Side-chain replacements in a minibinder against a clan AA aspartic protease

Target, a clan AA aspartic protease from Pseudomonadota (possibly one domain): MGFVHALIKLSNDLRPDLDPVEVDALVDTGAINLCITEAVRDQLGLKTRRRRVVEMADGRTEEVDVVAPVTVRFENRETTTTAFVLGNEVLLGAIARQDMDVLVDPRNERLILPPDRPNFAFAKIKRYA

Starting binder, 64 residues: MEEEIIEVESHEEVRRVYREVKAEAKRRGLTEQTNRIKGNDIIASFSRPGSKEVVRRVTFRFKN

This is the structural model for those sequences.
């Protein structure tokens, strides 16, 4: 089975003195939130805003730091979000992918821009029924 | 291609040494690519202007 990775840039707009970093993020993990490593947190000068208990894929729980703001950039797309400090790989979660209007192409094992709107992101506003 | 691995103990040390690495690269007329983080390695790559071919790479590796 192949894994989908995407090259993304991460930055902290509150620390413009710190350079952005580039990571090869794992995409198709089922993660909802952006997850970053301690190395990324430290390089971007991110401070913990709160701690949160999260449930891992295997059902275990962990208490993790939540940091913000993290700006994520993929090609011409960008979003600013919170991240969990968790694990040894960066996980590009569903929230960031939706905000950036990007698609997982599992056939070619890559993240892509929607072919019908490659130059800008669309957002759909869901109303409760 | 010039490669160097520098073992470091803290992110303060990375920032200090990285400033020196950038200054040296600038004196050589090299341009910097965006730093990449892989695991706990921080990778600085430098190329000639107008080229993506890396001619110098410095990896900061945390001691364990």
């Amino acid at each position: 089975m192949g894994f989908v990775h995407a090259l993304i840039k991460l930055s902290n707009d509150l620390r413009p003195d710190l350079d952005p970093v580039e990571v090869d993020a794992l995409v198709d993990t089922g993660a909802i939130n952006l997850c970053i490593t301690e190395a990324v947190r430290d390089q971007l000068g991110l401070k913990t805003r709160r701690r949160r208990v999260v449930e891992m894929a295997d059902g275990r729980t962990e208490e993790v730091d939540v940091v913000a703001p993290v700006t994520v950039r993929f090609e011409n797309r960008e979003t600013t979000t919170t991240a969990f400090v968790l694990g040894n790989e960066v996980l590009l979660g569903a929230i960031a992918r939706q905000d950036m209007d990007v698609l997982v192409d599992p056939r070619n094992e890559r993240l892509i821009l929607p072919p019908d709107r490659p130059n800008f992101a669309f957002a759909k506003i869901k109303r409760y029924a | 291609m010039e490669e160097e691995i520098i073992e470091v103990e803290s992110h303060e040390e990375v920032r200090r040494v990285y400033r020196e690495v950038k200054a040296e690269a600038k004196r050589r007329g090299l341009t910097e690519q965006t730093n990449r983080i892989k695991g706990n390695d921080i990778i600085a790559s430098f190329s000639r202007p107008g080229s993506k071919e890396v001619v110098r790479r410095v990896t900061f590796r945390f001691k364990n």

The target site comprises helical Ala39, Val40, Asp42, Gln43 and Leu44, strand residues Leu7 and Val21 to Asp24, and loop residues Arg15, Leu18 to Pro20, and Gly45. The binder meets it with its first helix and its second and third strands. All structures and changes in binding come from computation, not experiment.

Variant 1. Arg36Ala + Ile37Leu alters the binder's second strand. Arg36 forms a salt bridge with target Glu22, while Ile37 bonds to that residue's backbone and rests against target Val21, Ala39, Val40 and Gln43. The predicted effect is negative relative to the starting design. No reliable binding arrangement emerges, possibly because of the lost charge, the altered branching or both.

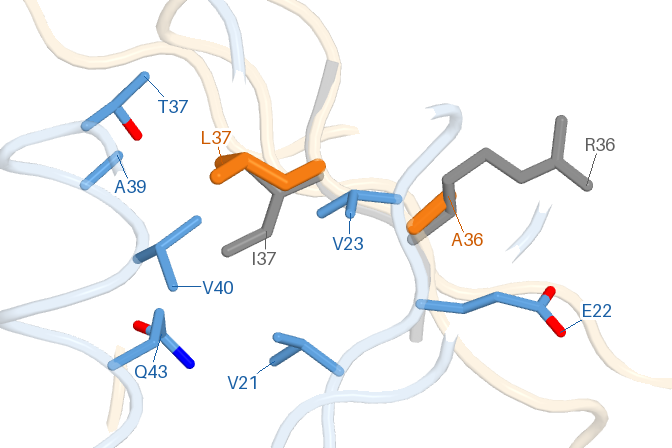
Arg36Ala + Ile37Leu overlaid on the earlier pose near target Val21, Glu22 and Val40, with old side chains gray, new ones orange and target residues blue. These views use one predicted model apiece and draw its polar contacts as dashes; only those that persist from model to model count as bonds in the text.

Variant 2. Arg15Lys + Ile37Val changes the same isoleucine and a helix arginine that hydrogen-bonds to the backbone of target Asp42. The pair is expected to hurt, and the binder's placement becomes uncertain. Both side chains shrink, and their effects cannot be separated.

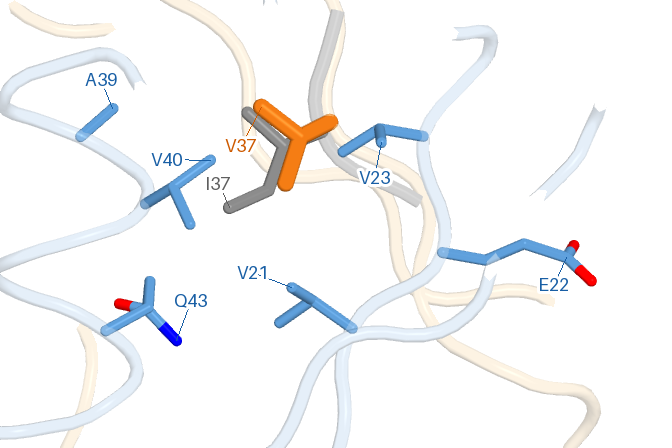
Ile37Val overlaid on the earlier pose, with target Val21, Ala39, Val40 and Gln43.

Variant 3. Thr34Glu replaces a strand residue lying against target Lys9, Val21 and Glu22. Predicted affinity is lower, with no dependable pose. A carboxylate here may be repelled by target Glu22, despite the nearby lysine.

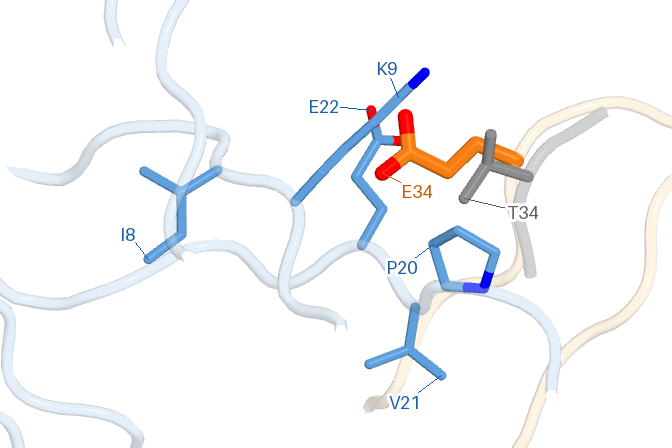
Thr34Glu overlaid on the earlier pose, with target Lys9, Val21 and Glu22.

Variant 4. Asn35His changes a strand residue whose backbone hydrogen-bonds to that of target Glu22. The replacement is predicted to be damaging and leaves the docking unresolved. Histidine could make the same backbone bond, so its ring may be an awkward fit.

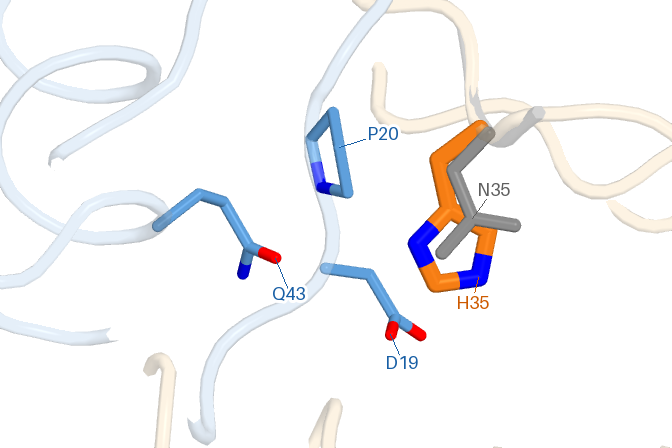
Asn35His beside target Asp19, Pro20 and Gln43.

Variant 5. Arg15Gln + Ile37Val revisits the binder's link to target Asp42 and its contact around target Val21 and Val40. The predicted effect is negative, again without a trustworthy pose. Glutamine lacks arginine's reach and charge, but the valine could also be responsible.

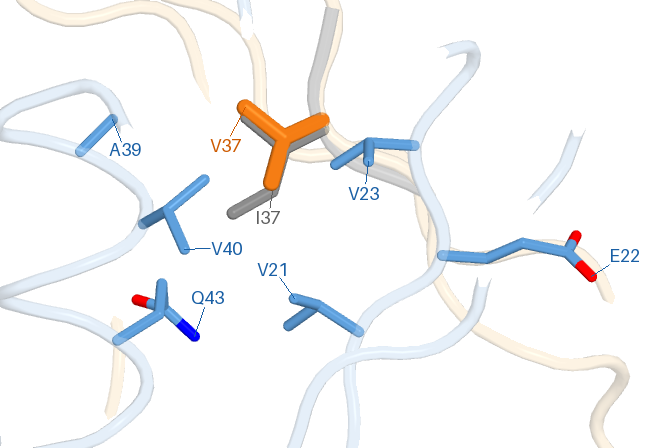
Ile37Val overlaid on the earlier pose, near target Val21, Glu22 and Val40.

Variant 6. Thr34Ser + Ile37Val trims a methyl group from each of two strand residues touching target Val21 and Glu22. This is expected to hurt. The binder finds no well-defined position, perhaps because less nonpolar surface meets the target.

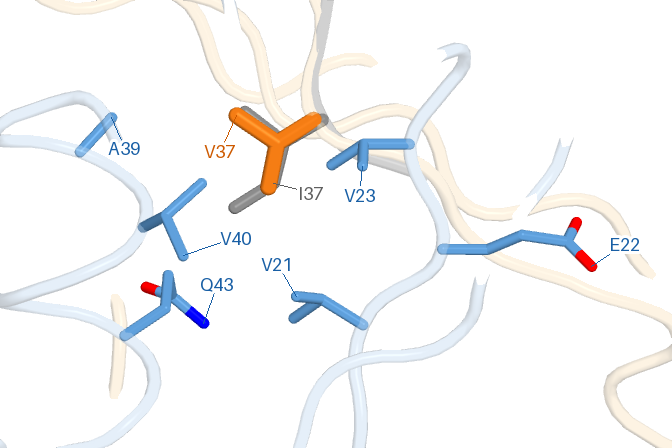
Ile37Val overlaid on the earlier pose, facing target Val21, Val40 and Gln43.

Variant 7. Ile42Val shortens a third-strand residue that leans on target Gln43. Predicted affinity is much higher, and this becomes the best design so far. Val42 keeps the contact, and binder Arg15 gains a hydrogen bond to the Gln43 backbone, although binder Tyr18 and Lys22 lose their bonds to target Asp19. The smaller side chain may let the binder settle more favorably against the target helix.

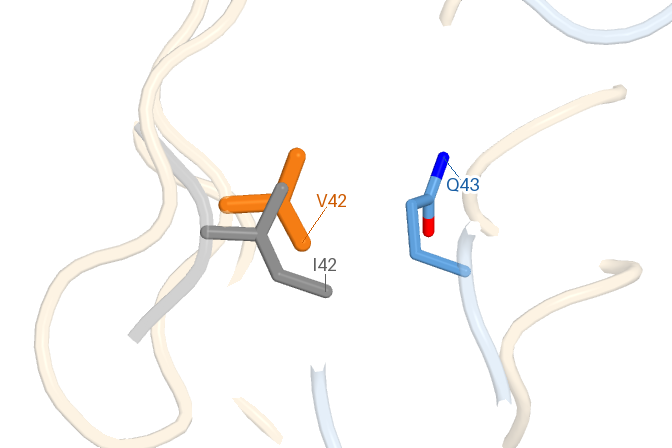
Ile42Val beside target Gln43.

Variant 8. Val14Leu enlarges a helix residue that only grazes target Gln43. Against variant 7, it is predicted to be severely damaging. No credible pose remains, which suggests there is little room for extra bulk here.

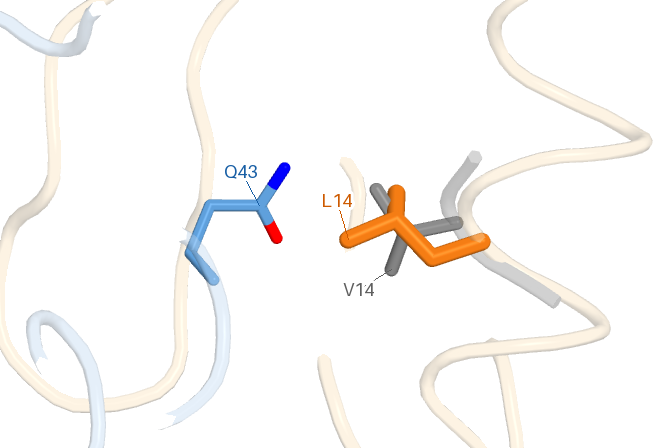
Val14Leu overlaid on the earlier pose, with target Gln43.

Variant 9. His11Leu removes a helix side chain that contacts target Ala39, Asp42 and Gln43 and now hydrogen-bonds to the last of these. The predicted effect is strongly negative, and the complex is no longer modelled reliably. Leucine cannot supply that bond and probably suits these polar neighbors poorly.

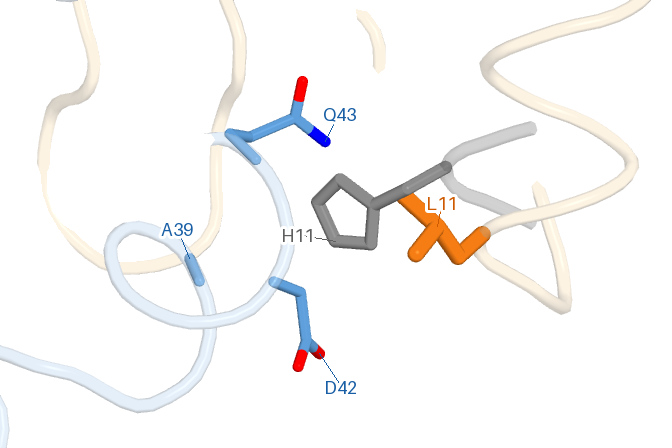
His11Leu with target Ala39, Asp42 and Gln43.

Variant 10. Tyr18Ile + Ile37Val changes a helix tyrosine that now only brushes target Asp19, along with the isoleucine against target Val21, Ala39, Val40 and Gln43. The pair is predicted to be advantageous and is carried forward. Ile18 makes no lasting target contact, and Val37 keeps Val21, Val40 and the backbone bond to target Glu22. Binder Lys22 regains its salt bridge with target Asp19, while binder Glu32 no longer sits near that like charge. Better charge pairing may explain the gain, though neither replacement is isolated.

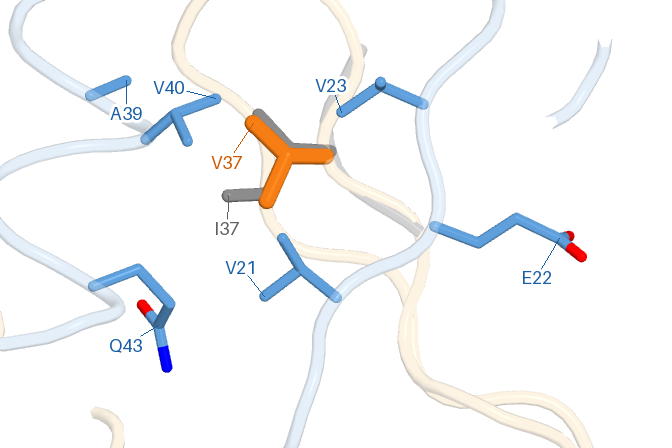
Ile37Val with target Val21, Ala39, Val40 and Gln43.

Variant 11. Asn40Asp adds a charge to a binder loop in marginal contact with target Ala39. It is predicted to be tolerated, without gain over variant 10, and is not kept. The contact stays marginal, probably too peripheral to matter.

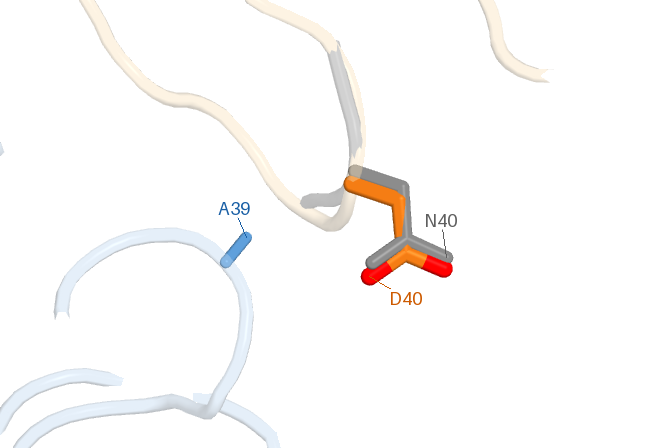
Asn40Asp beside target Ala39.

Variant 12. Asn35Val + Val37Ile changes two strand residues bonded to the backbone of target Glu22, the latter also touching target Val21 and Val40. The combination is expected to help and becomes the best design so far. Both keep their backbone bonds, Val35 meets target Asp19, and the restored Ile37 again reaches target Ala39 and Gln43. Binder Thr34 loses target Lys9 and Val21, binder Arg36 loses its salt bridge, and binder Arg15 approaches the target's own Arg15. Fuller packing and valine's preference for strands may outweigh these costs.

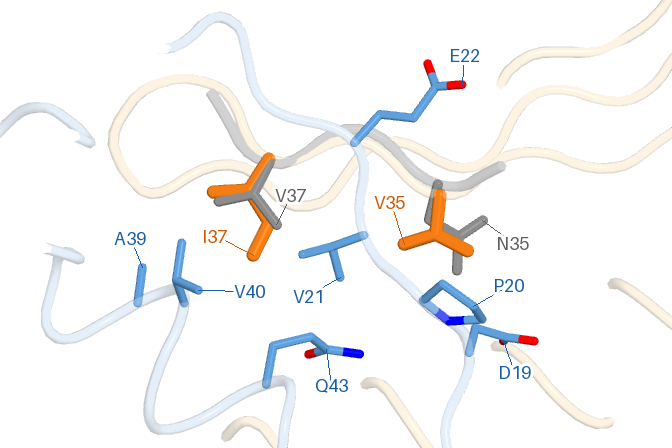
Asn35Val + Val37Ile with target Asp19, Val21, Glu22, Val40 and Gln43.

Variant 13. Val35Leu lengthens the binder side chain resting on target Asp19. Predicted affinity is essentially unchanged, so valine stays. Leu35 touches target Val21 instead and preserves the backbone bond, apparently an even trade.

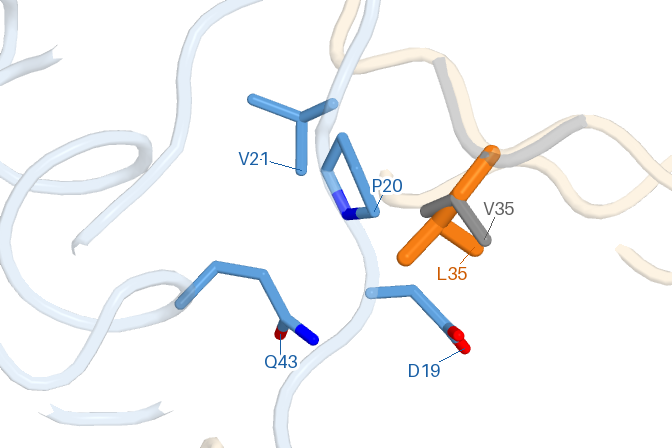
Val35Leu with target Asp19, Pro20, Val21 and Gln43.

Variant 14. Arg15Asn + Val35Glu replaces that same valine and the binder arginine, which touches target Leu18 and bonds to the backbone of target Asp42 and Gln43. The pair is expected to hurt greatly. Asn15 retains Leu18 and a bond to Gln43 but loses Asp42. Glu35 contacts target Val21 and bonds to Gln43, yet brings negative charge close to target Asp19. The shorter reach, the repulsion or both may be responsible.

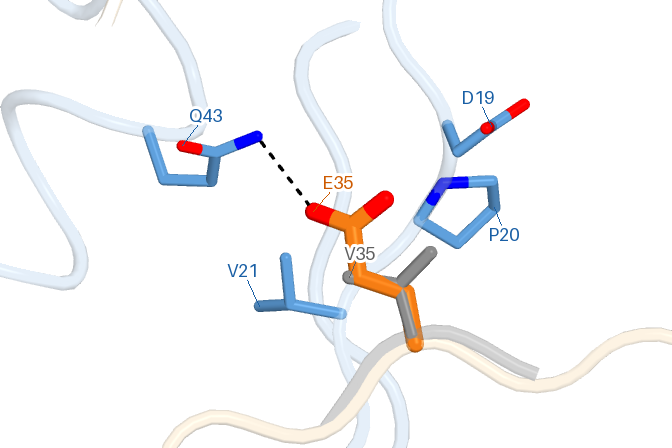
Val35Glu with target Asp19, Val21 and Gln43.

Variant 15. Arg19Lys + Lys52Arg exchanges basic residues in the binder's helix and a loop, neither in steady contact with the target. The predicted effect is neutral, and the pair is not kept. Both stay off the interface and retain their charge, which probably explains the indifference.

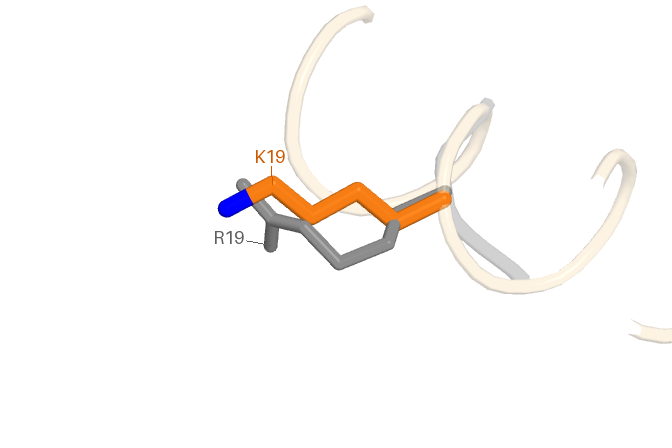
Arg19Lys, with no target residue near enough to be drawn.

Variant 16. Ile18Ala + Arg19Lys changes binder Ile18, now just touching target Asp19, and its neighbor, which has no stable target contact. Predicted affinity is far lower. Neither new residue holds the target. Binder Thr34 regains target Lys9 and Val21, but binder Glu32 returns close to target Asp19. Since Lys19 appears harmless in variant 15, lost bulk at position 18 is the likelier cause.

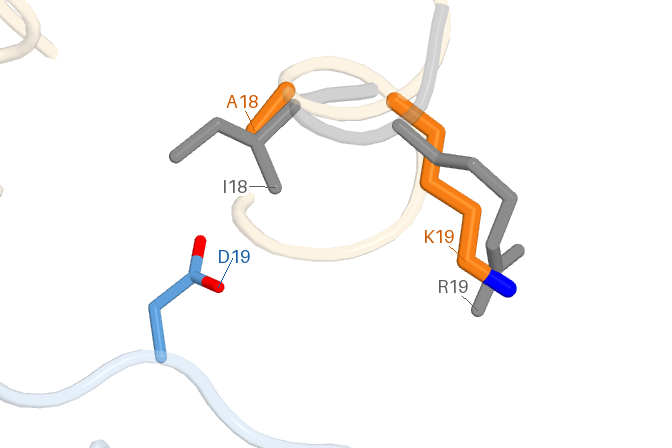
Ile18Ala + Arg19Lys with target Asp19.

Variant 17. Ile18Glu + Gly39Ser alters binder helix and loop residues that lightly touch target Asp19 and Ala39, respectively. The pair is predicted to be highly damaging. Ser39 remains peripheral, whereas Glu18 sits near the like-charged Asp19. Repulsion is plausible, though losing glycine's flexibility may contribute.

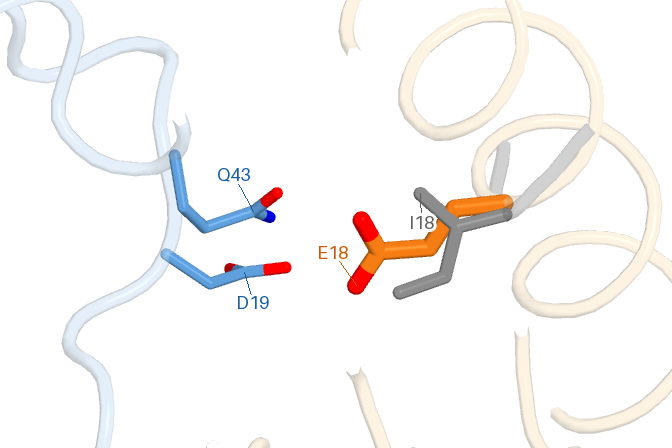
Ile18Glu with target Asp19 and Gln43.

The best design overall is variant 12, carrying Tyr18Ile + Asn35Val + Ile42Val. Its interface is modelled with confidence, and its predicted binding is far better than that of the start.

Final binder: MEEEIIEVESHEEVRRVIREVKAEAKRRGLTEQTVRIKGNDVIASFSRPGSKEVVRRVTFRFKN

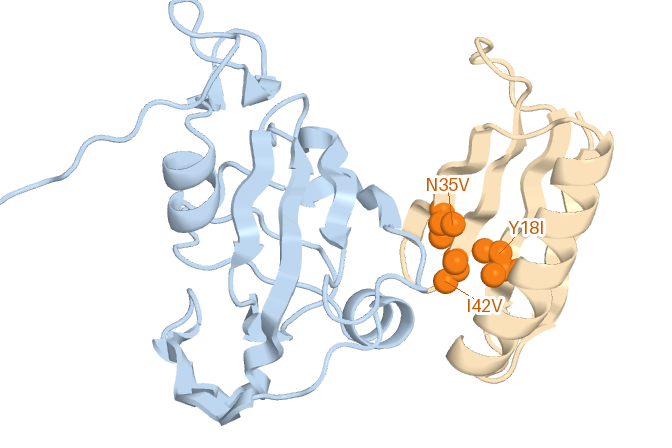
The final complex, with the target pale blue, the binder pale orange and side chains that differ from the start as orange spheres.

The predictions favor a binder strand that pairs with the backbone of target Glu22 through positions 35 and 37, flanked by Thr34 and Arg36. Valine or leucine suits position 35, and isoleucine at 37 covers target Val21, Ala39, Val40 and Gln43, although valine can serve there in some backgrounds. Against the target helix, they favor hydrogen bonding from binder His11 and Arg15, with compact valines at 14 and 42. Near target Asp19, they favor Lys22 for a salt bridge and a substantial nonpolar residue such as isoleucine at 18. They disfavor leucine at 11 or 14, glutamate at 34 and histidine at 35. Shortening Arg15, alanine at 18 and glutamate at 18 or 35 also look unfavorable, though each is tested only alongside another replacement.